Nanobody replacements against a DUF4258 domain-containing protein

The target, a DUF4258 domain-containing protein: MKIVSFTKHAERMLVERKLRKEVIEDIVAQPEWTETGEGDIWYAFKRLEKRILRVVVKGNNPSTVITVYFDRRLR

The starting nanobody, numbered sequentially along its chain: QVQLVETGGGLVQPGGSLKLSCAASGSNLRILYSGWYRQAPGKQRELVATMLVGGITDSEDSVKGRFTISRDNAKNTVYLQMNSLKPEDTAVYYCNAVIEDNGIDDYWGQGTQVTVSS

Folding the sequences together gives this model.
Amino acid sequence: MKIVSFTKHAERMLVERKLRKEVIEDIVAQPEWTETGEGDIWYAFKRLEKRILRVVVKGNNPSTVITVYFDRRLR
Amino acid sequence: QVQLVETGGGLVQPGGSLKLSCAASGSNLRILYSGWYRQAPGKQRELVATMLVGGITDSEDSVKGRFTISRDNAKNTVYLQMNSLKPEDTAVYYCNAVIEDNGIDDYWGQGTQVTVSS
Repeated sequence: MKIVSFTKHAERMLVERKLRKEVIEDIVAQPEWTETGEGDIWYAFKRLEKRILRVVVKGNNPSTVITVYFDRRLR
Repeated sequence: QVQLVETGGGLVQPGGSLKLSCAASGSNLRILYSGWYRQAPGKQRELVATMLVGGITDSEDSVKGRFTISRDNAKNTVYLQMNSLKPEDTAVYYCNAVIEDNGIDDYWGQGTQVTVSS
């Protein structure tokens, strides 16, 4: 079983961006593409309509979503 | 417990510069996300600039090109360099960070006043 948790900051970003946790959990499980970050940080990406959502994730099973945002530099 | 302390605010003339600091107290901590927010009188708090672990940064359009977020990992300190200040930048500036020490928690500083006036 994959365990995905969210920081309080990430939860605030979900409300502000009008995103559901289930959508983020699916993206973490099956992103369209990924990039590695420092240490155990990685990024999961998914195109939502005409915008790219970046999910900042720490660890892999269990995973913690640190934040989410629409990456303006990617189209 | 981790605490965030902002310093560097003050009174400055239009066109001037300030550098804000946000120091995270504690040992064996890693800043996973940091950001600067501001709140002017009678307005809602707004995001100004953010930084992820790994150095990815972003800033709000109204300050892009004038404000730069940076970090010194050895000092667990996040900075906001503010150039070409305008009266509209007058606000209380807050540091926010997601920090890993034993767990992962979200922290806010107490705020530092920036006043841009003649």

All structures here were computed rather than measured, as was every judgment of whether a replacement helped, hurt or left binding unchanged.

1. The first round changed the nanobody's CDR2: leucine 52 to aspartate, valine 53 to isoleucine and isoleucine 56 to valine. This was predicted to be beneficial and became the baseline. Leu52 had rested against the target's Val56 and Tyr69. Asp52 kept the former contact, hydrogen-bonded to Tyr69 and formed a salt bridge with target Arg54, plausibly a better match for this partly polar patch. Ile53 retained target Ile41 but gave up Glu38 and a backbone hydrogen bond to Tyr43. Binder residue 56 moved from target Tyr43 to Arg54, Tyr69 and Arg73.

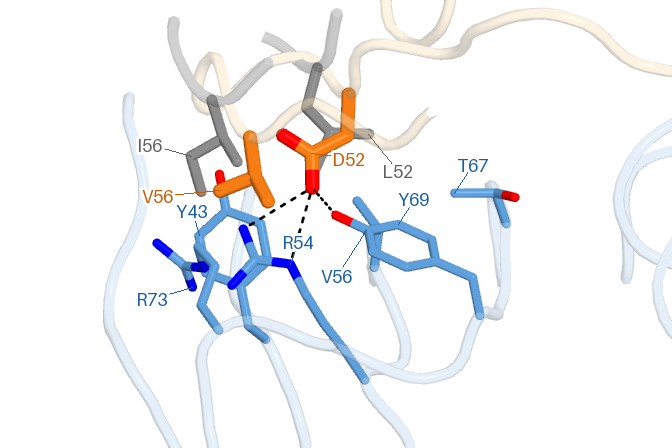
Leucine 52 to aspartate and isoleucine 56 to valine near target Arg54, Tyr69 and Arg73, with old side chains gray, new ones orange and target residues blue. Dashes in these pictures mark polar contacts in a single prediction; the discussion ignores those that don't recur across predictions.

2. Tyrosine 33 to asparagine in CDR1, with isoleucine 104 to valine in CDR3, ranked higher and was carried forward. Tyr33 had lain against target His9 and Thr67, whereas Asn33 hydrogen-bonded to His9 while still touching Thr67. Residue 104 stayed against target Lys58. The smaller side chains may have let the nanobody settle closer, since its Leu47 reached target Met13, its Asp58 met target Tyr69, and its Val56 backbone hydrogen-bonded to that tyrosine.

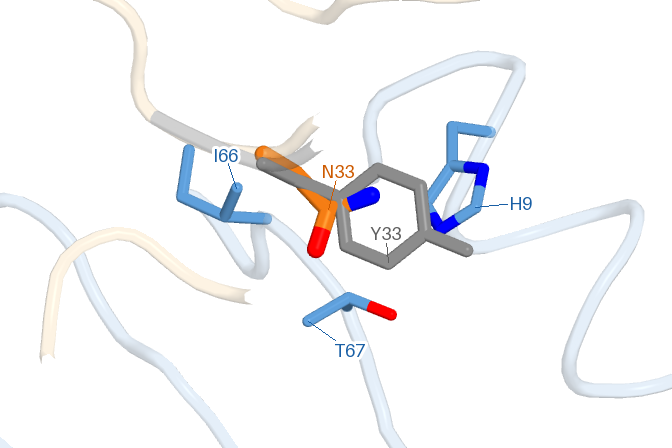
Tyrosine 33 to asparagine beside target His9, Ile66 and Thr67.

3. Next came arginine 30 to aspartate in CDR1, plus glycine 54 to glutamine and aspartate 58 to glutamate in CDR2. The variant was expected to be a much weaker binder, and it could not be placed reliably on the target. In the baseline, Arg30 paired with target Asp40, the Gly54 backbone bonded to target Tyr43, and Asp58 paired with target Arg17. An acid facing Asp40 could have turned attraction into repulsion.

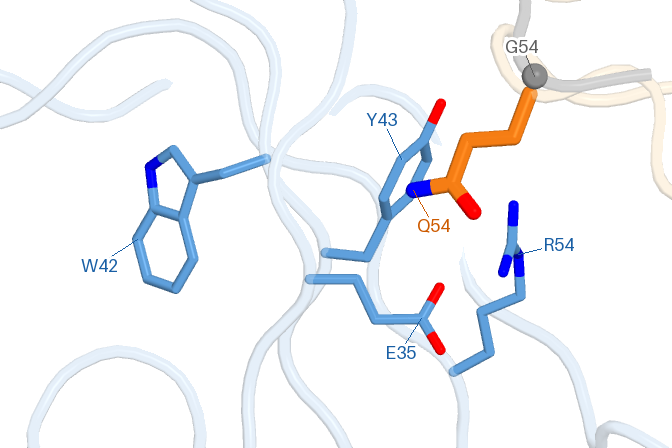
Glycine 54 to glutamine, overlaid on the baseline pose near target Trp42, Tyr43 and Arg54.

4. Reverting aspartate 52 to leucine and valine 104 to isoleucine was predicted to weaken binding greatly. Leu52 touched target Val56 and Tyr69 but could offer neither a charge to Arg54 nor a hydrogen bond to Tyr69. The nearby backbone bonds from binder Gly54 and Val56 also disappeared. Ile104 still met target Lys58, so the contacts pointed mainly to position 52.

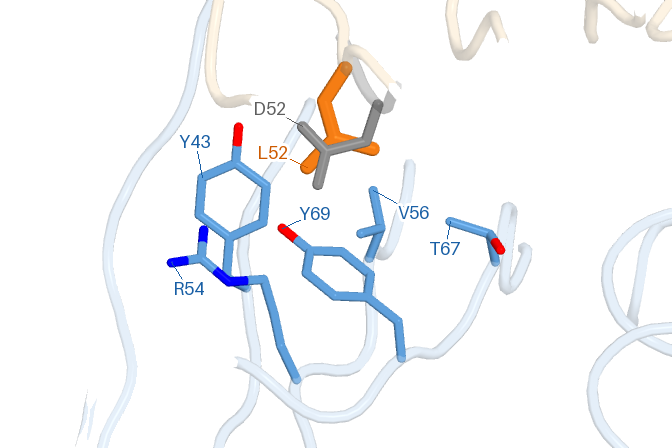
Aspartate 52 to leucine among target Arg54, Val56 and Tyr69.

5. Aspartate 52 to leucine, valine 56 to threonine and, in CDR3, valine 98 to isoleucine ranked far lower. No dependable binding mode emerged. Besides removing the acid that paired with target Arg54, the round put a hydroxyl where valine had lain against target Tyr69 and enlarged the side chain facing target His9 and Ile66.

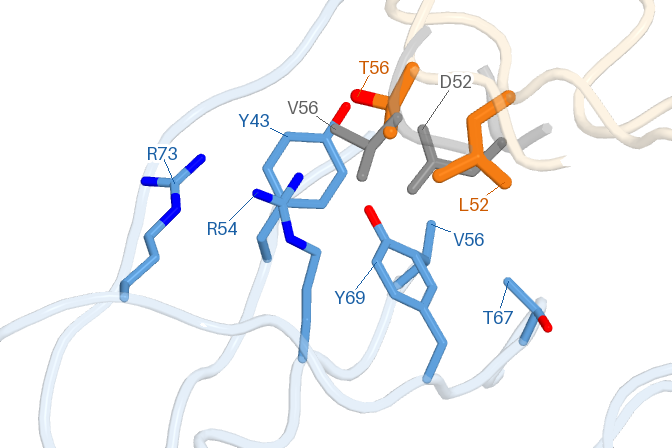
Aspartate 52 to leucine and valine 56 to threonine near target Arg54, Tyr69 and Arg73.

6. With leucine 32 to phenylalanine in CDR1 and aspartate 106 to asparagine in CDR3, the model found binding much less likely. The variant's position on the target was uncertain. Leu32 had made a hydrophobic contact with target Ile66, where a ring might not fit. Asp106 had touched target Lys8 and formed a salt bridge with Arg12, which a neutral amide cannot reproduce.

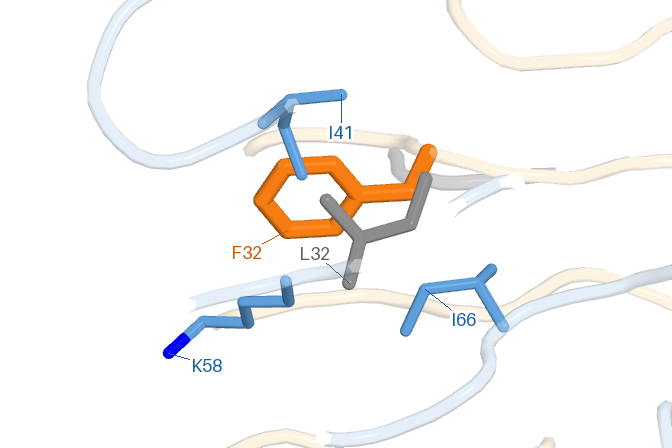
Leucine 32 to phenylalanine, superimposed on the baseline pose beside target Ile41, Lys58 and Ile66.

7. Aspartate 52 to glycine, valine 98 to glutamine and aspartate 106 to glutamate were together predicted to be strongly deleterious. Without a trustworthy pose, only the old contacts offered clues. Glycine removed the side chain engaging target Arg54 and Tyr69, glutamine brought a polar group toward target Ile66, and glutamate kept the charge for target Arg12 but changed its reach.

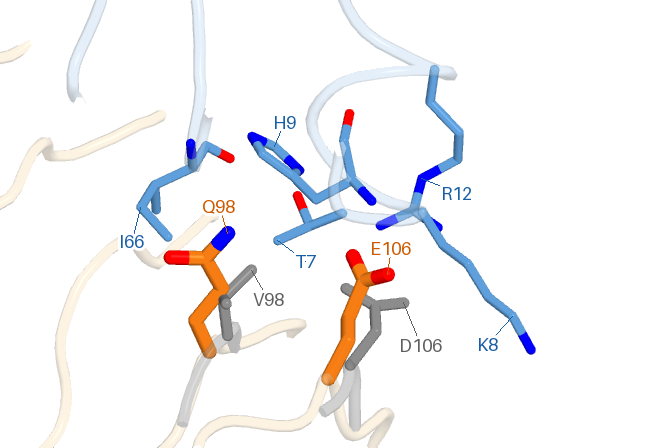
Valine 98 to glutamine and aspartate 106 to glutamate, laid over the baseline pose near target His9, Arg12 and Ile66.

8. Combining aspartate 58 to asparagine with valine 98 to isoleucine gave a far lower rank. Asn58 lost the salt bridge to target Arg17 and only grazed Tyr69, and the binder's Val56 lost its backbone bond to that tyrosine. Ile98 added target Thr7 to its His9 and Ile66 contacts, but this evidently did not compensate.

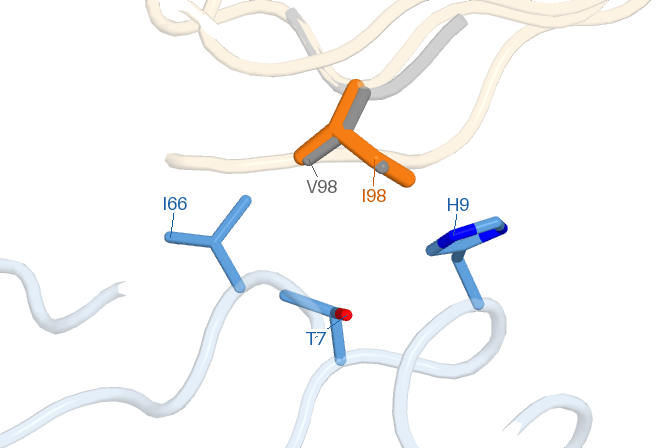
Valine 98 to isoleucine against target Thr7, His9 and Ile66.

9. Aspartate 58 to glutamate with valine 104 to isoleucine was expected to yield a weaker binder. Glu58 preserved both the salt bridge to target Arg17 and the Tyr69 contact, while Ile104 touched target Thr64 as well as Lys58. The visible loss was again the backbone bond from binder Val56 to target Tyr69, so the extra length at either site may have shifted CDR2.

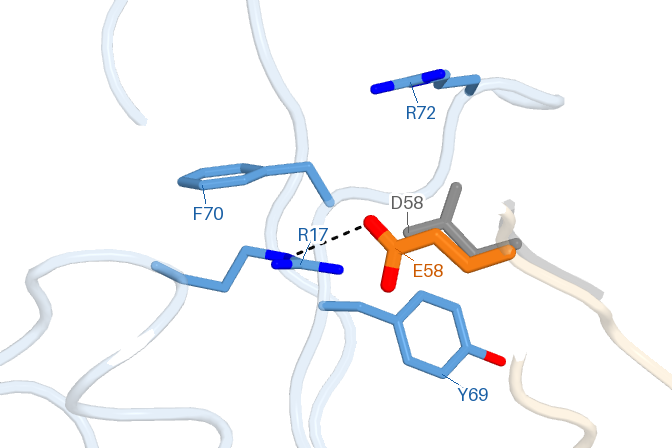
Aspartate 58 to glutamate near target Arg17, Tyr69 and Arg72.

10. Aspartate 58 to leucine and, in CDR3, aspartate 101 to alanine were predicted to strengthen binding, making this the new baseline. Leu58 gave up the salt bridge to target Arg17 but stayed against Tyr69, whose ring suits a hydrophobic neighbor. The missing salt bridge alone was therefore an unlikely explanation for round 8. Binder Arg30 also gained target Ile41, and Val98 gained target Thr7. Residue 101 had no persistent target contact before or after, although an indirect contribution remained possible.

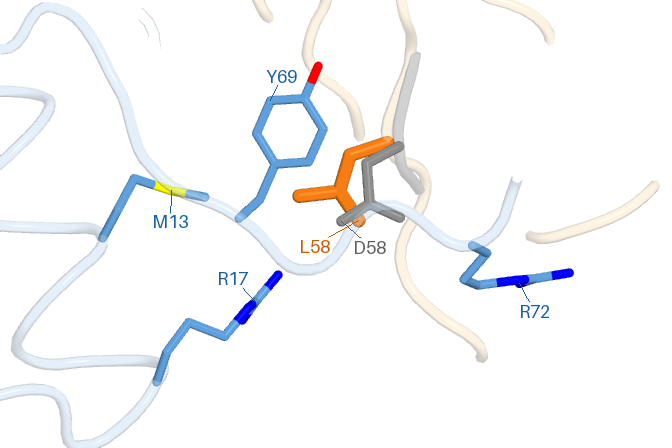
Aspartate 58 to leucine near target Met13, Arg17 and Tyr69.

11. Glycine 54 to proline, leucine 58 to phenylalanine and, in CDR3, asparagine 96 to glycine ranked far below that baseline. Proline, which has no backbone NH, touched target Tyr43 without the former hydrogen bond. Phe58 left target Tyr69 and merely brushed Arg17. Target Arg12 lost its hydrogen bonds from both residue 96 and framework Tyr37. New bonds from Asp106 to the target backbone at Lys8 and His9 apparently could not offset this.

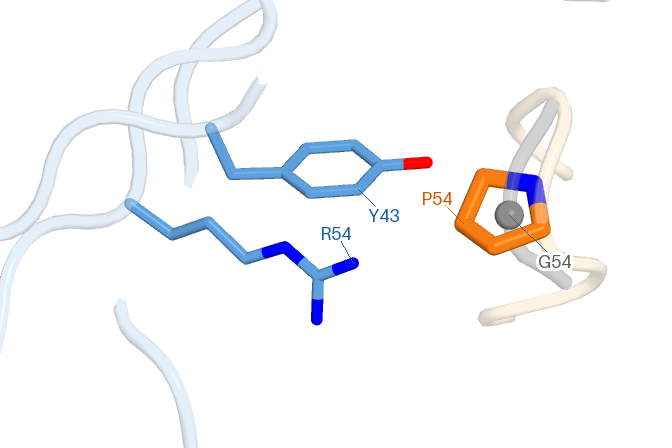
Glycine 54 to proline beside target Tyr43 and Arg54.

12. Aspartate 52 to tryptophan and valine 56 to tyrosine were predicted to be highly deleterious. Trp52 spread across target Tyr43, Val56 and Tyr69 but lost the aspartate's salt bridge and hydrogen bond. Tyr56 touched only target Tyr69, leaving both arginines and losing its backbone bond. Binder Gly54 lost its bond to target Tyr43 too, suggesting that the rings displaced the loop.

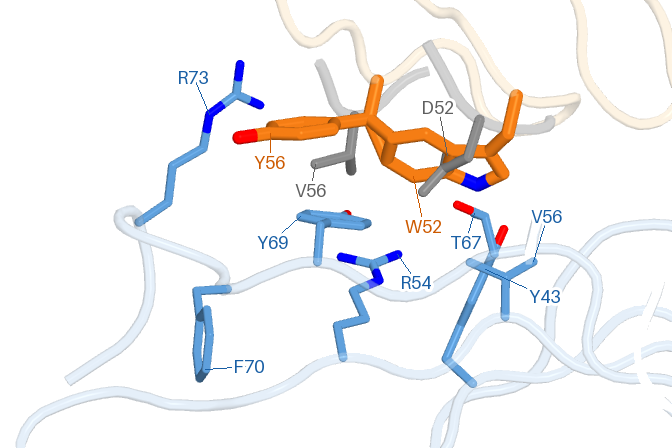
Aspartate 52 to tryptophan and valine 56 to tyrosine among target Tyr43, Arg54, Val56 and Tyr69.

13. After the replacements arginine 30 to histidine, leucine 32 to isoleucine and valine 98 to asparagine, the model judged the nanobody much less likely to bind. It found no convincing placement. Histidine is shorter than arginine and mostly uncharged, probably a poor partner for target Asp40. The other replacements altered the shape and polarity of the two side chains that had covered target Ile66.

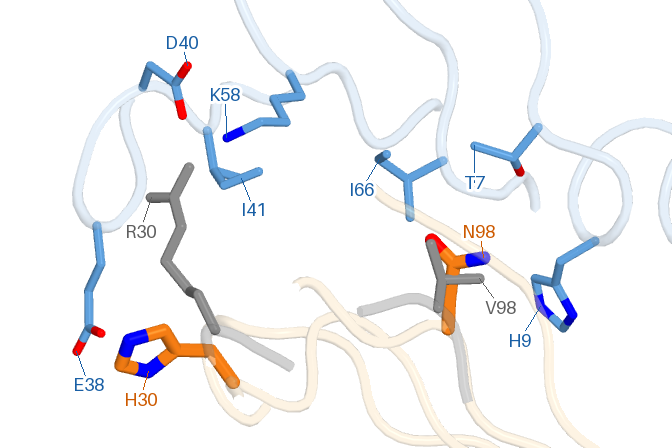
Valine 98 to asparagine and arginine 30 to histidine near target His9, Asp40, Ile41 and Ile66.

14. Valine 56 to tyrosine, paired with valine 98 to phenylalanine, was expected to make a far weaker binder. The pose was unresolved. One valine had nestled among target Arg54, Tyr69 and Arg73, and the other among Thr7, His9 and Ile66. Either site may have lacked room for a ring.

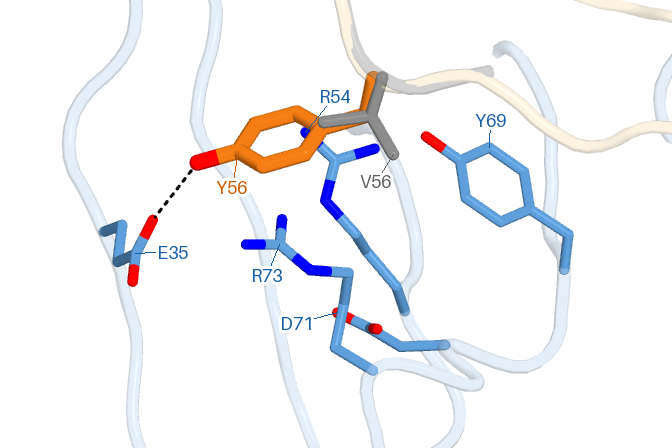
Valine 56 to tyrosine near target Arg54, Tyr69 and Arg73.

15. Two CDR3 replacements, glutamate 100 to aspartate and aspartate 106 to tryptophan, were predicted to weaken binding sharply. The shorter Asp100 hardly reached target Lys58 and lost the salt bridge. Trp106 lay against target Lys8, His9 and Arg12, but Arg12 lost its acidic partner and its hydrogen bonds from binder Tyr37 and Asn96. Broader packing seemed a poor trade for these polar contacts.

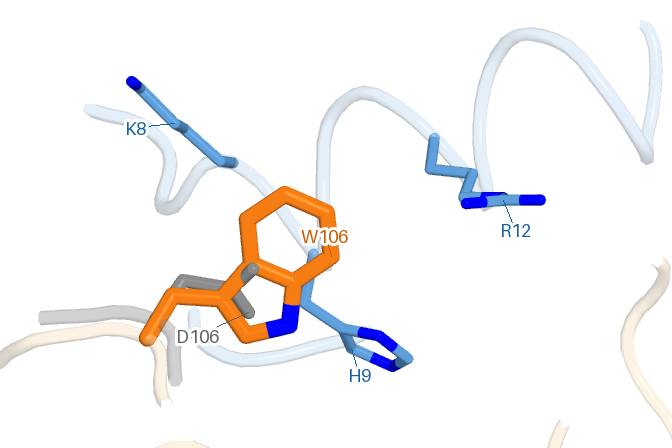
Aspartate 106 to tryptophan against target Lys8, His9 and Arg12.

16. Threonine 50 to phenylalanine in CDR2, asparagine 96 to aspartate and aspartate 106 to histidine ranked much lower. The complex could not be modelled with confidence. Thr50 had only skimmed target His9, while Asn96 and Asp106 had both held target Arg12. Moving the acid from 106 to 96 may have spoiled that geometry, or the new ring at 50 may have clashed.

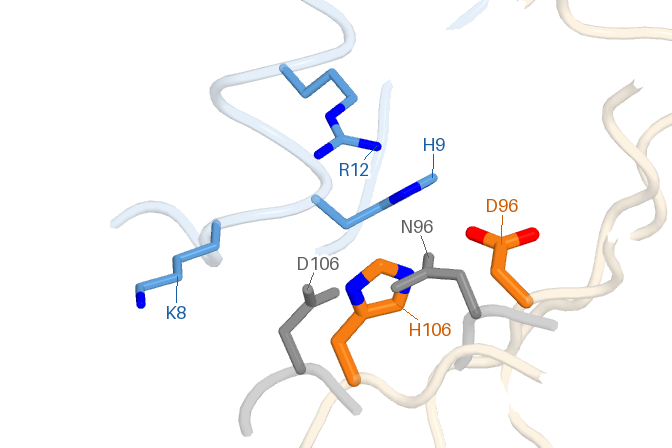
Aspartate 106 to histidine and asparagine 96 to aspartate near target Lys8, His9 and Arg12.

17. Restoring two starting residues, aspartate 52 to leucine and valine 56 to isoleucine, was predicted to be very deleterious. Leu52 again touched target Val56 and Tyr69 without polar bonds, and Ile56 kept only target Arg73. Farther off, binder Arg30, Asn33 and Tyr37 lost contacts with target Ile41, Thr67 and Arg12, respectively. Despite new contacts with target His9, this supported the value of the pair from round 1.

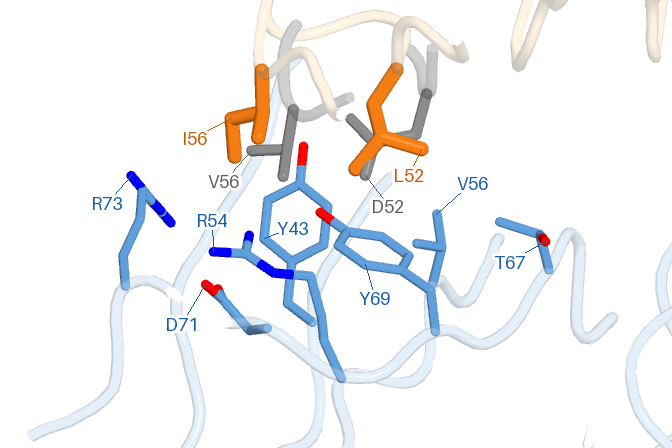
Aspartate 52 to leucine and valine 56 to isoleucine near target Arg54, Val56, Tyr69 and Arg73.

18. Arginine 30 to leucine, isoleucine 53 to glutamine and aspartate 106 to serine left the nanobody far less likely to bind, by the model. No reliable pose was obtained. The round removed the charged partners of target Asp40 and Arg12 and made the side chain against target Ile41 polar, any of which could have contributed.

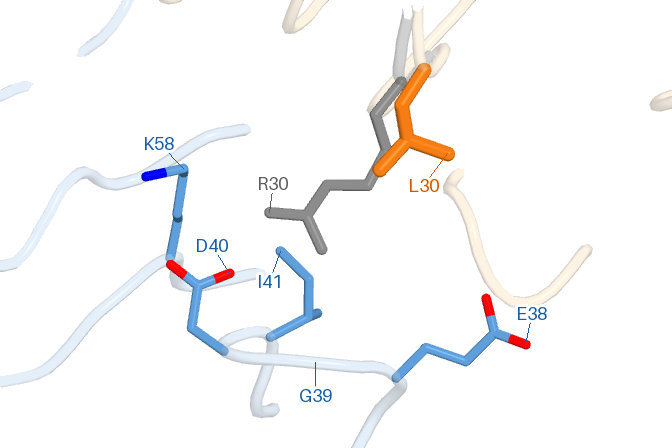
Arginine 30 to leucine, overlaid on the baseline pose near target Asp40, Ile41 and Lys58.

19. Glycine 54 to leucine, leucine 58 to isoleucine and valine 104 to threonine ranked far lower. Leu54 leaned on target Tyr43 in place of the backbone bond, and nearby Asp52 lost both its salt bridge to target Arg54 and its contact with target Val56. Ile58 stayed on target Tyr69, while Thr104 only grazed target Lys58 and Ile66. As with proline, a side chain at 54 may have disturbed the loop's fit.

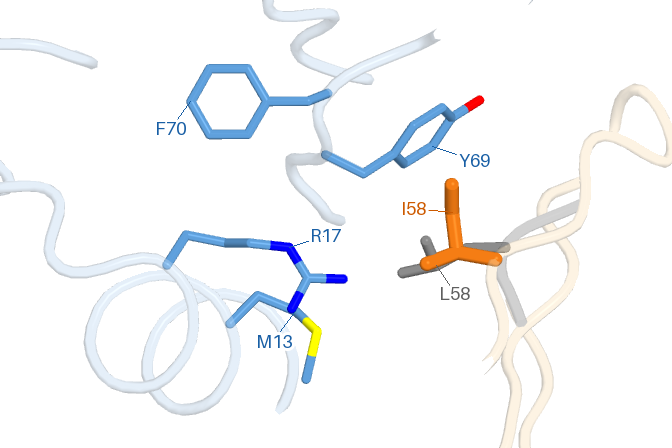
Leucine 58 to isoleucine near target Met13, Arg17 and Tyr69.

The best design overall came from round 10 and ranked far higher than the start, with a confidently predicted interface. It carried Asn33, Asp52, Ile53, Val56, Leu58, Ala101 and Val104.

Its sequence: QVQLVETGGGLVQPGGSLKLSCAASGSNLRILNSGWYRQAPGKQRELVATMDIGGVTLSEDSVKGRFTISRDNAKNTVYLQMNSLKPEDTAVYYCNAVIEANGVDDYWGQGTQVTVSS

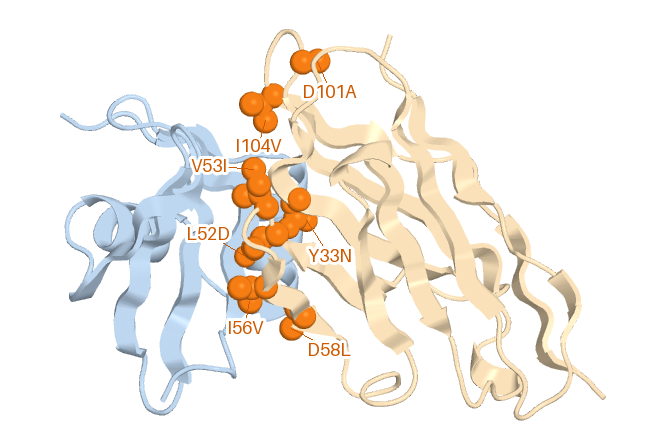
The final complex, with the target pale blue, the nanobody pale orange and side chains differing from the start shown as orange spheres.

Because every round combined replacements, preferences at individual positions remain inferences. On the target's strands, the predictions favor a compact CDR2: aspartate at 52 to engage target Arg54 and Tyr69, glycine at 54 for the backbone bond to target Tyr43, and aliphatic Ile53, Val56 and Leu58 to cover target Ile41 and Tyr69. They also favor long charged side chains at 30 and 100, arginine for target Asp40 and glutamate for target Lys58.

Along the target's helix, the predictions favor Asn33 for target His9, and Asp106, Asn96 and Tyr37 around target Arg12, with framework Trp108 packed alongside. Modest hydrophobic side chains complete the fit, with Leu32 and Val98 on target Ile66 and Val104 on target Lys58. They argue against aromatic bulk at 32, 52, 56, 58, 98 or 106, any residue larger than glycine at 54, and trading the salt bridges at 30, 52, 100 or 106 for extra packing.